Client: This site is mostly hydrophobic, built from helices and strands with a few charged residues among them. How does a small protein cover those greasy side chains while satisfying the polar groups beside them?

The target is a LacI family DNA-binding transcriptional regulator from Gammaproteobacteria: MPGKLKMEEIASLTGYSVSTVSRVLSGKSYTSDRAREAIVRIARELGVLESMASGRLLINGIAVFAPERTFQGRGDIFYLEVTKGIAEASAPHNVWISYCGLEEQNADVKLFMEKASHKNINAIIIIGTDDSTIFKLASTLNKPCVLI

The starting design is an 89-residue minibinder: MVRIRMEKLPGNRLRAEVYEVSPDGEERLPQEMEALMQTPEQAHIVYRMIVEITLSYLKKAGGEMSKEELKEMVRELFEEAGIEYQELN

A model of the two together, with the target as the first chain:
Amino acid sequence: MPGKLKMEEIASLTGYSVSTVSRVLSGKSYTSDRAREAIVRIARELGVLESMASGRLLINGIAVFAPERTFQGRGDIFYLEVTKGIAEASAPHNVWISYCGLEEQNADVKLFMEKASHKNINAIIIIGTDDSTIFKLASTLNKPCVLI
Amino acid sequence: MVRIRMEKLPGNRLRAEVYEVSPDGEERLPQEMEALMQTPEQAHIVYRMIVEITLSYLKKAGGEMSKEELKEMVRELFEEAGIEYQELN
């Protein structure tokens, strides 16, 4: 991905937001064809497309936590679709995803910390839990974390 | 860290609530948007938006995103998806 200053320059030259520029350059599919063509053209002219074919994220591994039944297709359909979407969107970027069951209440804190603190995990996604202890522990890991 | 809640409402509406959660577990006020989700295609787009917000936040090294940047990102994703929406906060 180009640096922040380069993405801001592309956004300025094309009239699209920095967020839209980032989505196009990372290969995401729901950006309009018009936006995609304009952004890619300008990015190519600025010489910032040299790594797009290789598809690199700044992160190498994501730990995804959700109630175990979600991974078995027996959980909430909303969470299942989000989990599948994460896998699909991550595939072009060669990101490793580690799935781990974590119940909505009385979550296994030791298991959470063991998996989330692993050296190969650079980011954490927690789905379907409302456990404040887990949230506090996640914040101590100095890794980006999204709660869904 | 960021918390994302997407809630289906009566009348085929969707509420998106995005919070920044502090290490102490305190949540800042949510940025809320409400969209009319009238078609199956729009519903599918909602799942993809949650994924995009998630991955965009994770890609930003260090997780440094202001409240204003987060609000703008959510707004832009709704607009790009073609979903009618209204900010509640």

Consultant: It begins with two elements. The binder's first strand makes backbone hydrogen bonds with target C145 and L147, while its first helix lies across target F78, V82, I86, I125 and V146. These structures and all the binding changes are a model's predictions, not measurements. Each candidate is compared with the parent, the best design up to that point.

Client: Could E80Q cost the binder some of its grip on the target?

Consultant: No, the predicted grip stays about as before. Position 80, on the binder's second helix, makes no lasting target contact as glutamate or glutamine, so removing its charge seems to matter little. The parent stays.

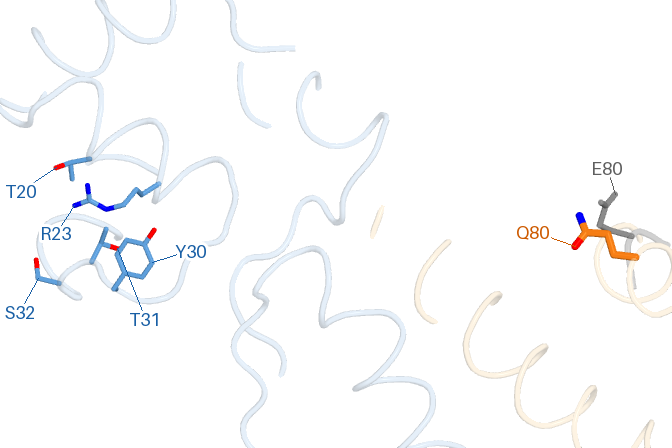
E80Q near target R23 and Y30, with the old side chain gray, the new one orange and target residues blue. Here and below, any dashes link polar atoms that lie close in one sampled model; the text goes by what most predictions agree on, which may be fewer bonds.

Client: How is the thermodynamic favorability of binding affected by L77Y?

Consultant: It is predicted to be essentially unaffected. Neither leucine nor tyrosine engages the target from this second-helix position. Binder I50 loses its contact with target V82 at no apparent cost, and the parent is kept.

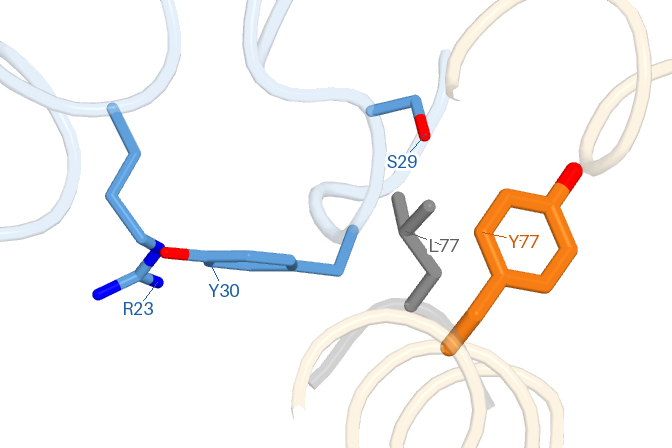
L77Y with target R23, S29 and Y30.

Client: If we make E52F, do we lose affinity?

Consultant: No, predicted affinity is roughly kept. The pose shifts, but the ring, like the glutamate, finds no steady partner on the target. Belonging to the binding helix evidently doesn't put a side chain in the interface. The edit is set aside.

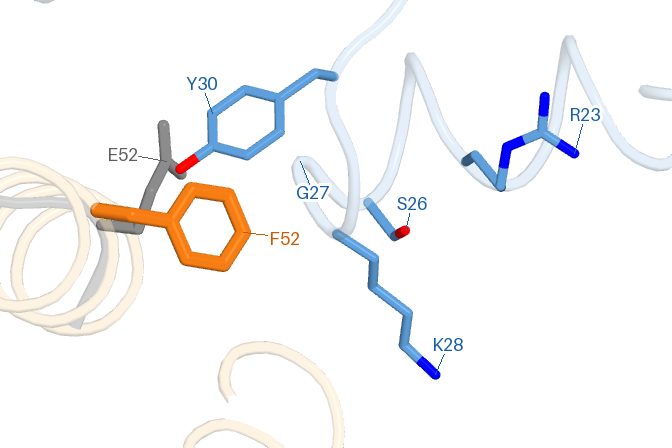
E52F with target R23, K28 and Y30.

Client: True or false: R3Y, Y57F, E69D and E80T together would cost the binder some of its binding.

Consultant: True, binding is predicted to fall, and no reliable pose emerges. In the parent, binder R3 forms a salt bridge with target D130 and rests on F135 and L147, while binder Y57 touches target V146. Binder E69 and E80 lie outside the interface. The first two edits are the natural suspects, but neither is isolated, and all four are dropped.

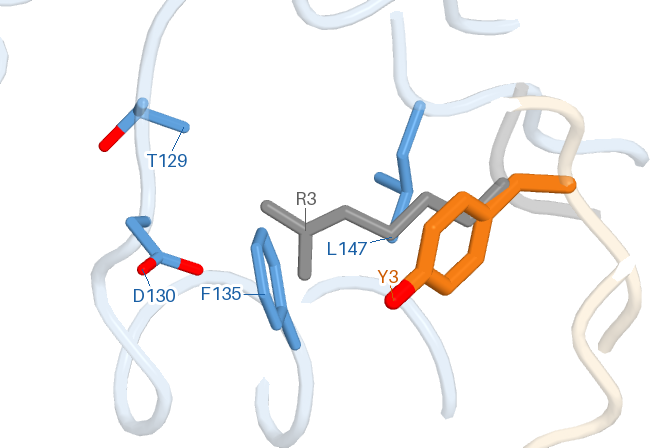
R3Y laid onto the parent's pose, with target D130, F135 and L147.

Client: Is V51W harmful or helpful to the complex?

Consultant: Harmful, by prediction, and the binder can't be placed with confidence. Its V51 sits against target G85 and I86. Glycine lets a neighboring helix come very close, so the space probably suits valine and cannot take an indole. Valine stays.

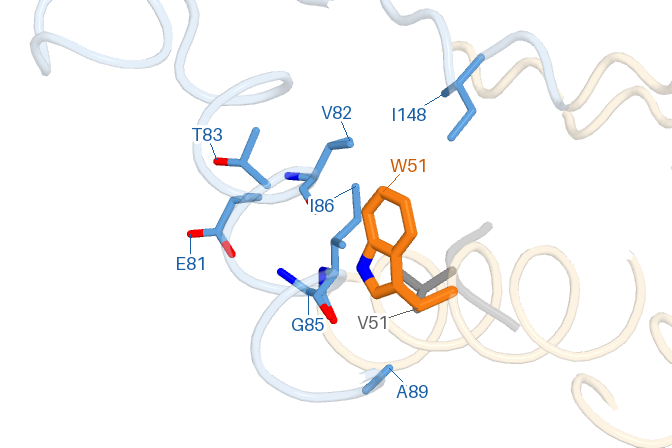
V51W with target V82, G85, I86 and A89.

Client: Is M1L likely to make the binder stickier toward the target?

Consultant: No, likely less sticky, with no dependable pose predicted. Binder M1 nestles among target F135, A138, S139, C145 and L147. Leucine is also hydrophobic, but shorter and branched, so it may fit where flexible methionine does only with difficulty. We keep methionine.

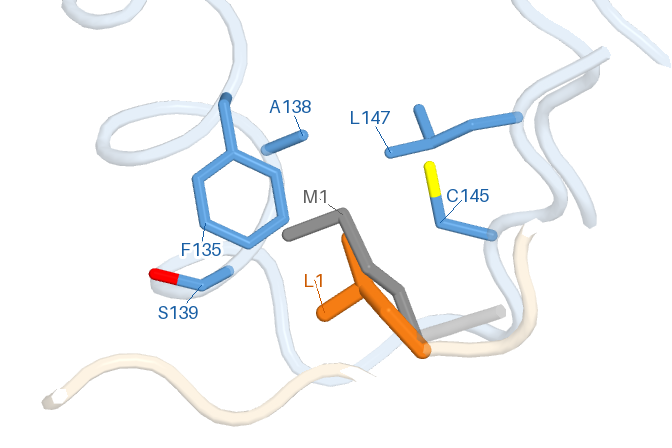
M1L with target F135, A138, C145 and L147.

Client: Could K59L loosen the grip?

Consultant: No, the predicted grip tightens greatly. Binder K59, on the first helix, only grazes target L57, L58 and H93. In a shifted pose, leucine settles against target I59, H93 and V95, and binder L55 adds a contact with target S90. The likely benefit is that a nonpolar side chain extends the helix's hydrophobic face over a patch where a charge is unwelcome. This candidate becomes the parent.

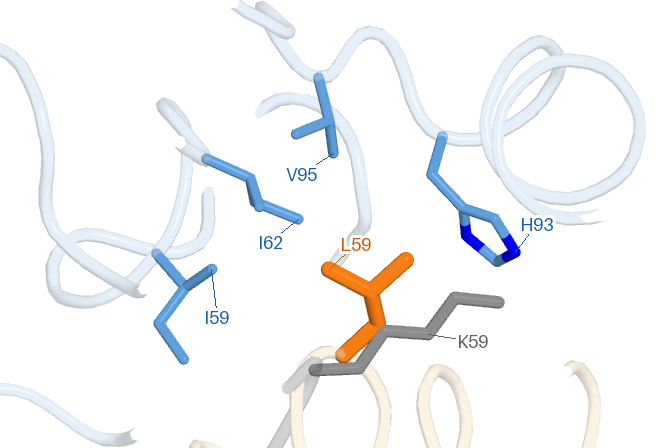
K59L, with the old binder laid onto the new pose, beside target I59, H93 and V95.

Client: What happens to the favorability of binding with R3F, K8R, A43K and E52D?

Consultant: It goes up in the prediction. Binder R3, by now without its salt bridge, touches target F135 and L147; phenylalanine instead meets F135, A138, S139 and C145. Binder K8 has no steady partner, whereas arginine pairs with target D76 and lies against F78. Binder positions 43 and 52 remain out of contact.

The pose also shifts: binder M1 leaves target F135, C145 and L147 for N142 and K143, and binder I4 gains a backbone hydrogen bond to target C145. The new ring and salt bridge are plausible contributors, though neither can be credited alone. All four edits carry forward.

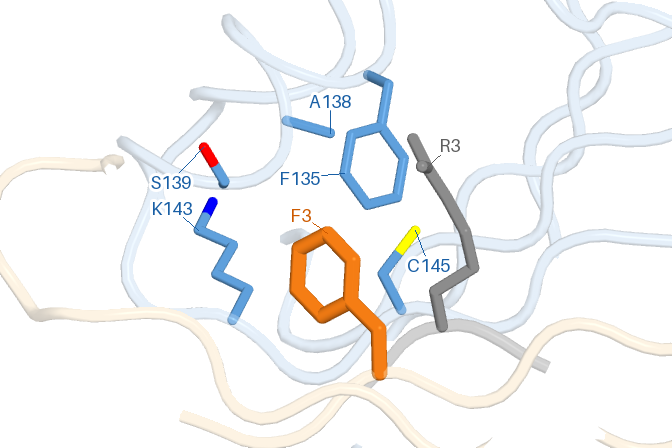
R3F, with the old binder laid onto the new pose, beside target F135, A138, S139 and C145.

Client: Do we lose affinity with R48L?

Consultant: Yes, predicted affinity falls sharply. Neither side chain at this first-helix position holds onto the target. Binder Y47 gains target V82 and binder F3 loses target A138, which hardly explains so large a drop. Arginine stays.

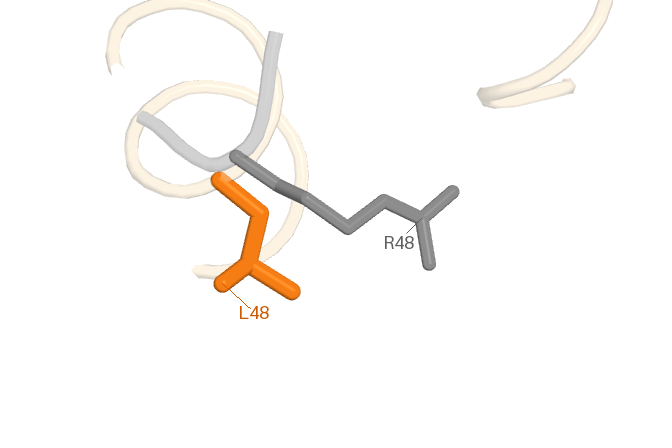
R48L, with no target residue close enough to be drawn.

Client: True or false: V46F would cost the binder some binding.

Consultant: True, a great deal is predicted to be lost. Both valine and phenylalanine touch target F78 from the binder's first helix, and binder M6 even gains target I148. The contacts leave the loss unexplained, although the ring may crowd its neighbors. The parent stands.

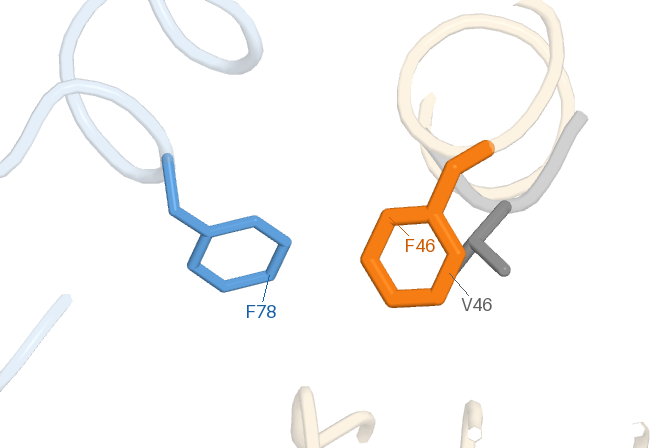
V46F with target F78.

Client: Are D24V, E27D, Y57F and A61P together harmful or helpful?

Consultant: Very harmful in the model, which finds no trustworthy pose. In the parent, binder Y57 rests on target P144, binder E27 brushes target F135, and binder D24 and A61 have no steady contact. Proline could disrupt the binding helix, and the tyrosine hydroxyl could matter, but the effects can't be separated. None is kept.

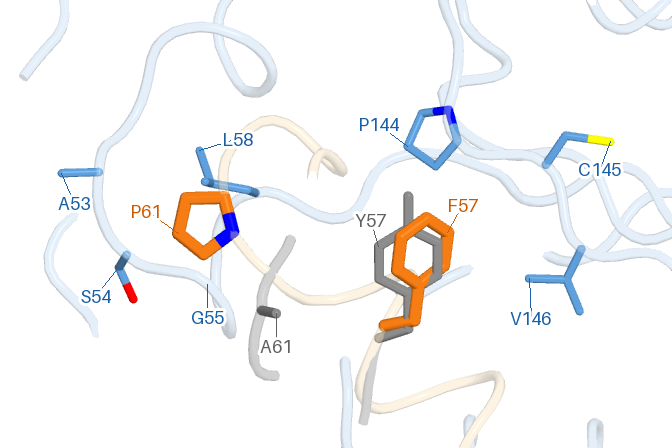
Y57F and A61P with target L58, P144 and V146.

Client: Are V2T, I4V, M6F and E27L likely to make the binder stickier?

Consultant: No, it is predicted to be less sticky. Binder position 2 still just skims target C145. Positions 4 and 6 keep their backbone hydrogen bonds, but the contact with target V146 passes from binder I4 to F6. Binder L27 reaches target S139, where glutamate only brushed F135.

Elsewhere, binder H44 gains a hydrogen bond to target E81 and binder V51 gains target V82, while binder V21 and L59 lose target S139 and S90, respectively. No single cause stands out, and the set is dropped.

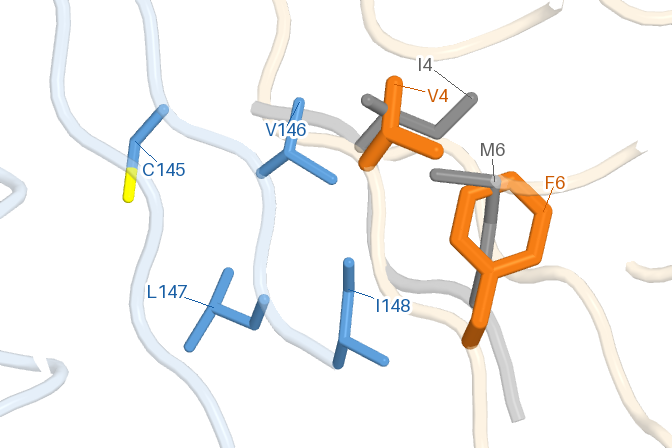
I4V and M6F with target C145, V146, L147 and I148.

Client: Could M6E cost the binder some grip?

Consultant: Yes, the predicted grip loosens greatly. Binder M6 makes a backbone hydrogen bond with target L147. With glutamate, that bond disappears, the pose shifts, the binder's N-terminal contacts rearrange, and the side chain lies against target F78. A carboxylate is probably costly to bury there and may unsettle the strand pairing. Methionine stays.

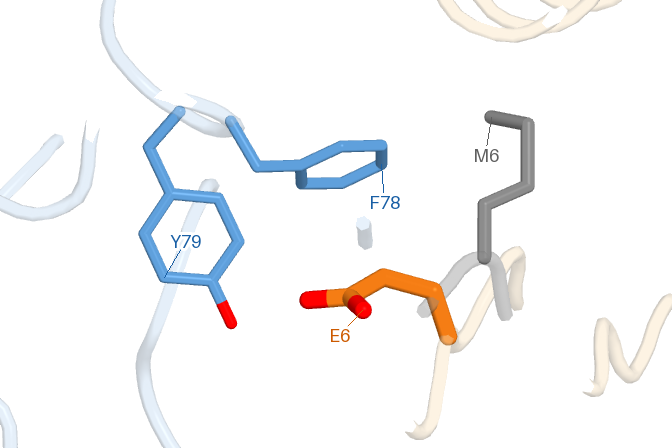
M6E, with the old binder laid onto the new pose, beside target F78 and Y79.

Client: How does Y57H affect the favorability of binding?

Consultant: It goes down steeply in the prediction, leaving no credible pose. Binder Y57 lies against target P144, and histidine, smaller and more polar, may cover that proline poorly. Both candidates containing Y57F also fare badly, though other edits cloud those comparisons. Tyrosine stays.

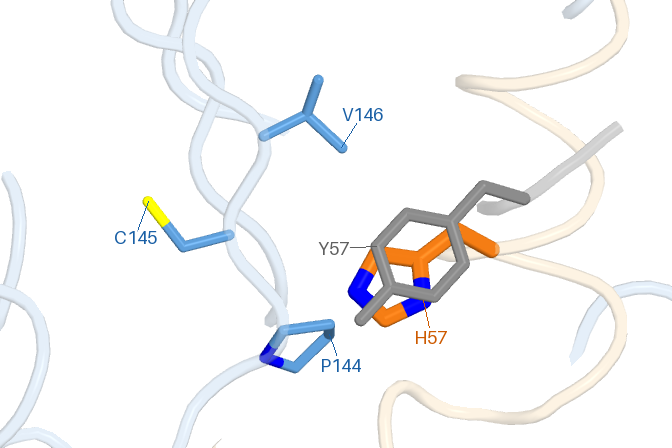
Y57H with target P144, C145 and V146.

Client: If we make F3W, does affinity suffer?

Consultant: No, we gain predicted affinity. In a shifted pose, tryptophan keeps target A138, S139 and C145 and trades F135 for L147. The gain comes despite binder R5 losing a salt bridge with target D130, and binder L59 losing target S90. The broader ring probably covers the hollow between the target's helix and strand better. This is the new parent.

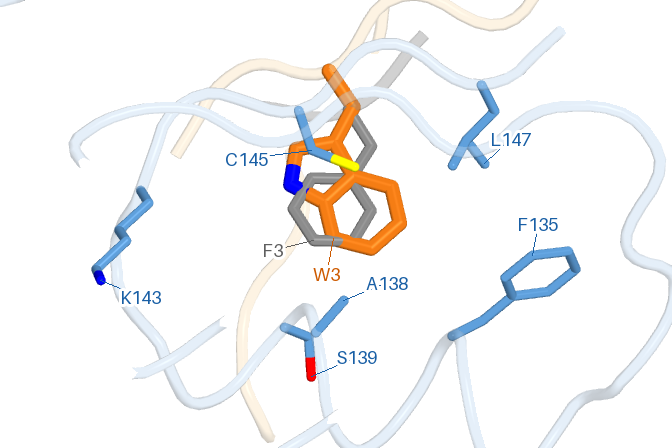
F3W with target F135, A138, S139, C145 and L147.

Client: True or false: R48L would cost this new parent some binding.

Consultant: True, binding is again predicted to fall. Position 48 still makes no steady target contact. Binder L14 and M37 lose target F78, while binder V46 gains it, binder I4 gains target V146, and binder R5 recovers target D130. Losses in two backgrounds suggest an indirect role for the arginine, perhaps in the binder's own fold. It stays.

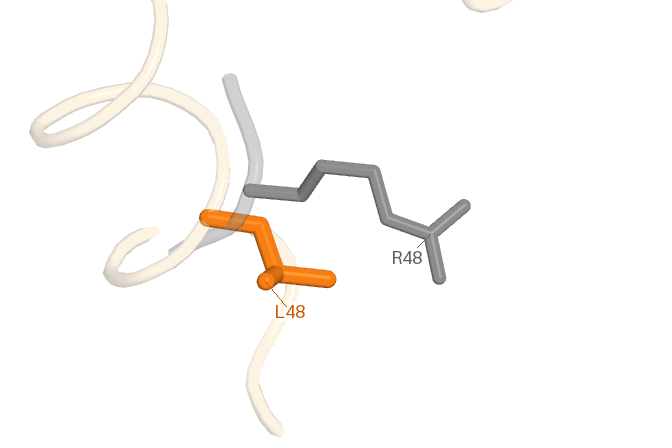
R48L, with the old binder laid onto the new pose and no target residue close enough to be drawn.

Client: Is the combination R8I, I50Q, A61M and E64L harmful or helpful?

Consultant: Very harmful, as modelled. Isoleucine at binder position 8 loses arginine's contacts with target D76 and F78. Glutamine at 50 keeps target I148 but loses F78 and V82. Position 61 remains out of contact, and 64 no longer grazes target L57. As the pose shifts, binder L14 and M37 also leave target F78. Uncovering that ring may explain much of the loss, but no one edit can be blamed. The parent stays.

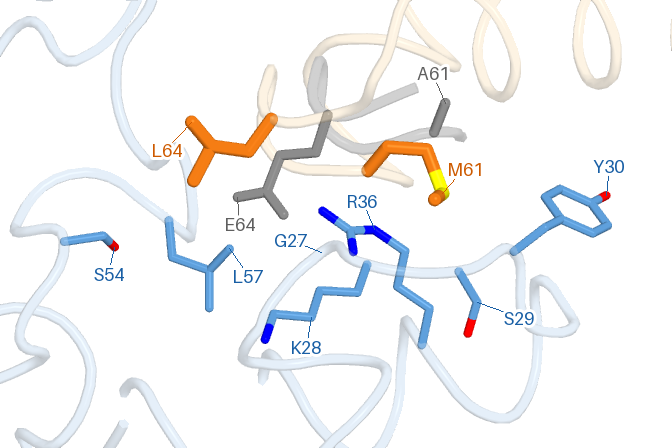
E64L and A61M with target Y30, S54 and L57.

Client: Would R5Y, R8Q, L14M and L58V make the binder stickier?

Consultant: No, the prediction is far less sticky. Binder position 5 loses target L147, position 8 loses D76 and F78, and position 14 also loses F78. Valine at binder position 58 keeps target A123 and P144 but no longer reaches I125 or V146. The pose shifts too. The damage may be spread over several patches, and all four edits are dropped.

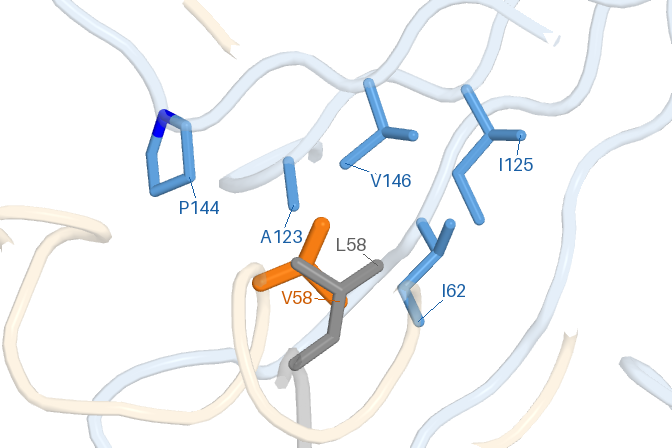
L58V with target A123, I125, P144 and V146.

Client: Which design is best overall?

Consultant: The F3W candidate, which differs from the start by R3W, K8R, A43K, E52D and K59L. It has a confident modelled interface and is predicted to bind far better than the start.

Its sequence is: MVWIRMERLPGNRLRAEVYEVSPDGEERLPQEMEALMQTPEQKHIVYRMIVDITLSYLLKAGGEMSKEELKEMVRELFEEAGIEYQELN

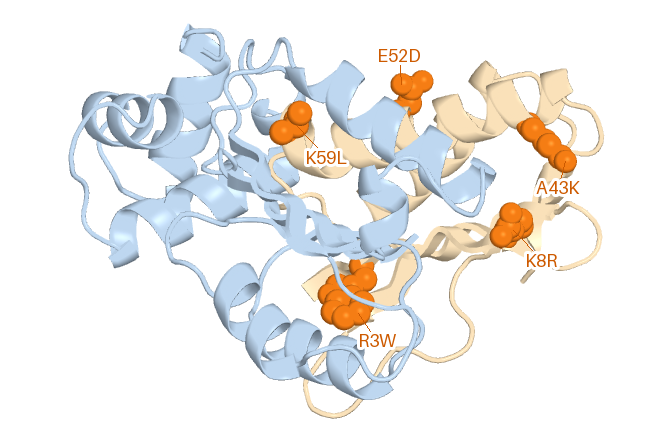
The whole final complex, with the target pale blue, the binder pale orange and side chains that differ from the start as orange spheres.

Client: So what does this target want from a binder?

Consultant: The predictions favor a strand paired with target C145 and L147 through the backbone of binder positions 4 and 6, beside a hydrophobic helix face. On that helix, binder Y47 and I50 cover target F78, compact V51 meets G85, and T54, L55, Y57 and L58 span A89, I125, P144 and V146.

The clearest single-edit gains come from leucine at binder position 59, against target H93 and V95, and tryptophan at 3, against target A138 and L147. Arginine at 8, pairing with target D76 and helping binder L14 and M37 enclose F78, also looks useful, though it is never changed alone.

The predictions disfavor large rings at binder positions 46 and 51, glutamate at 6, histidine at 57 and, in the starting pose, leucine at 1. They also favor keeping binder R48, even though it has no steady contact with the target.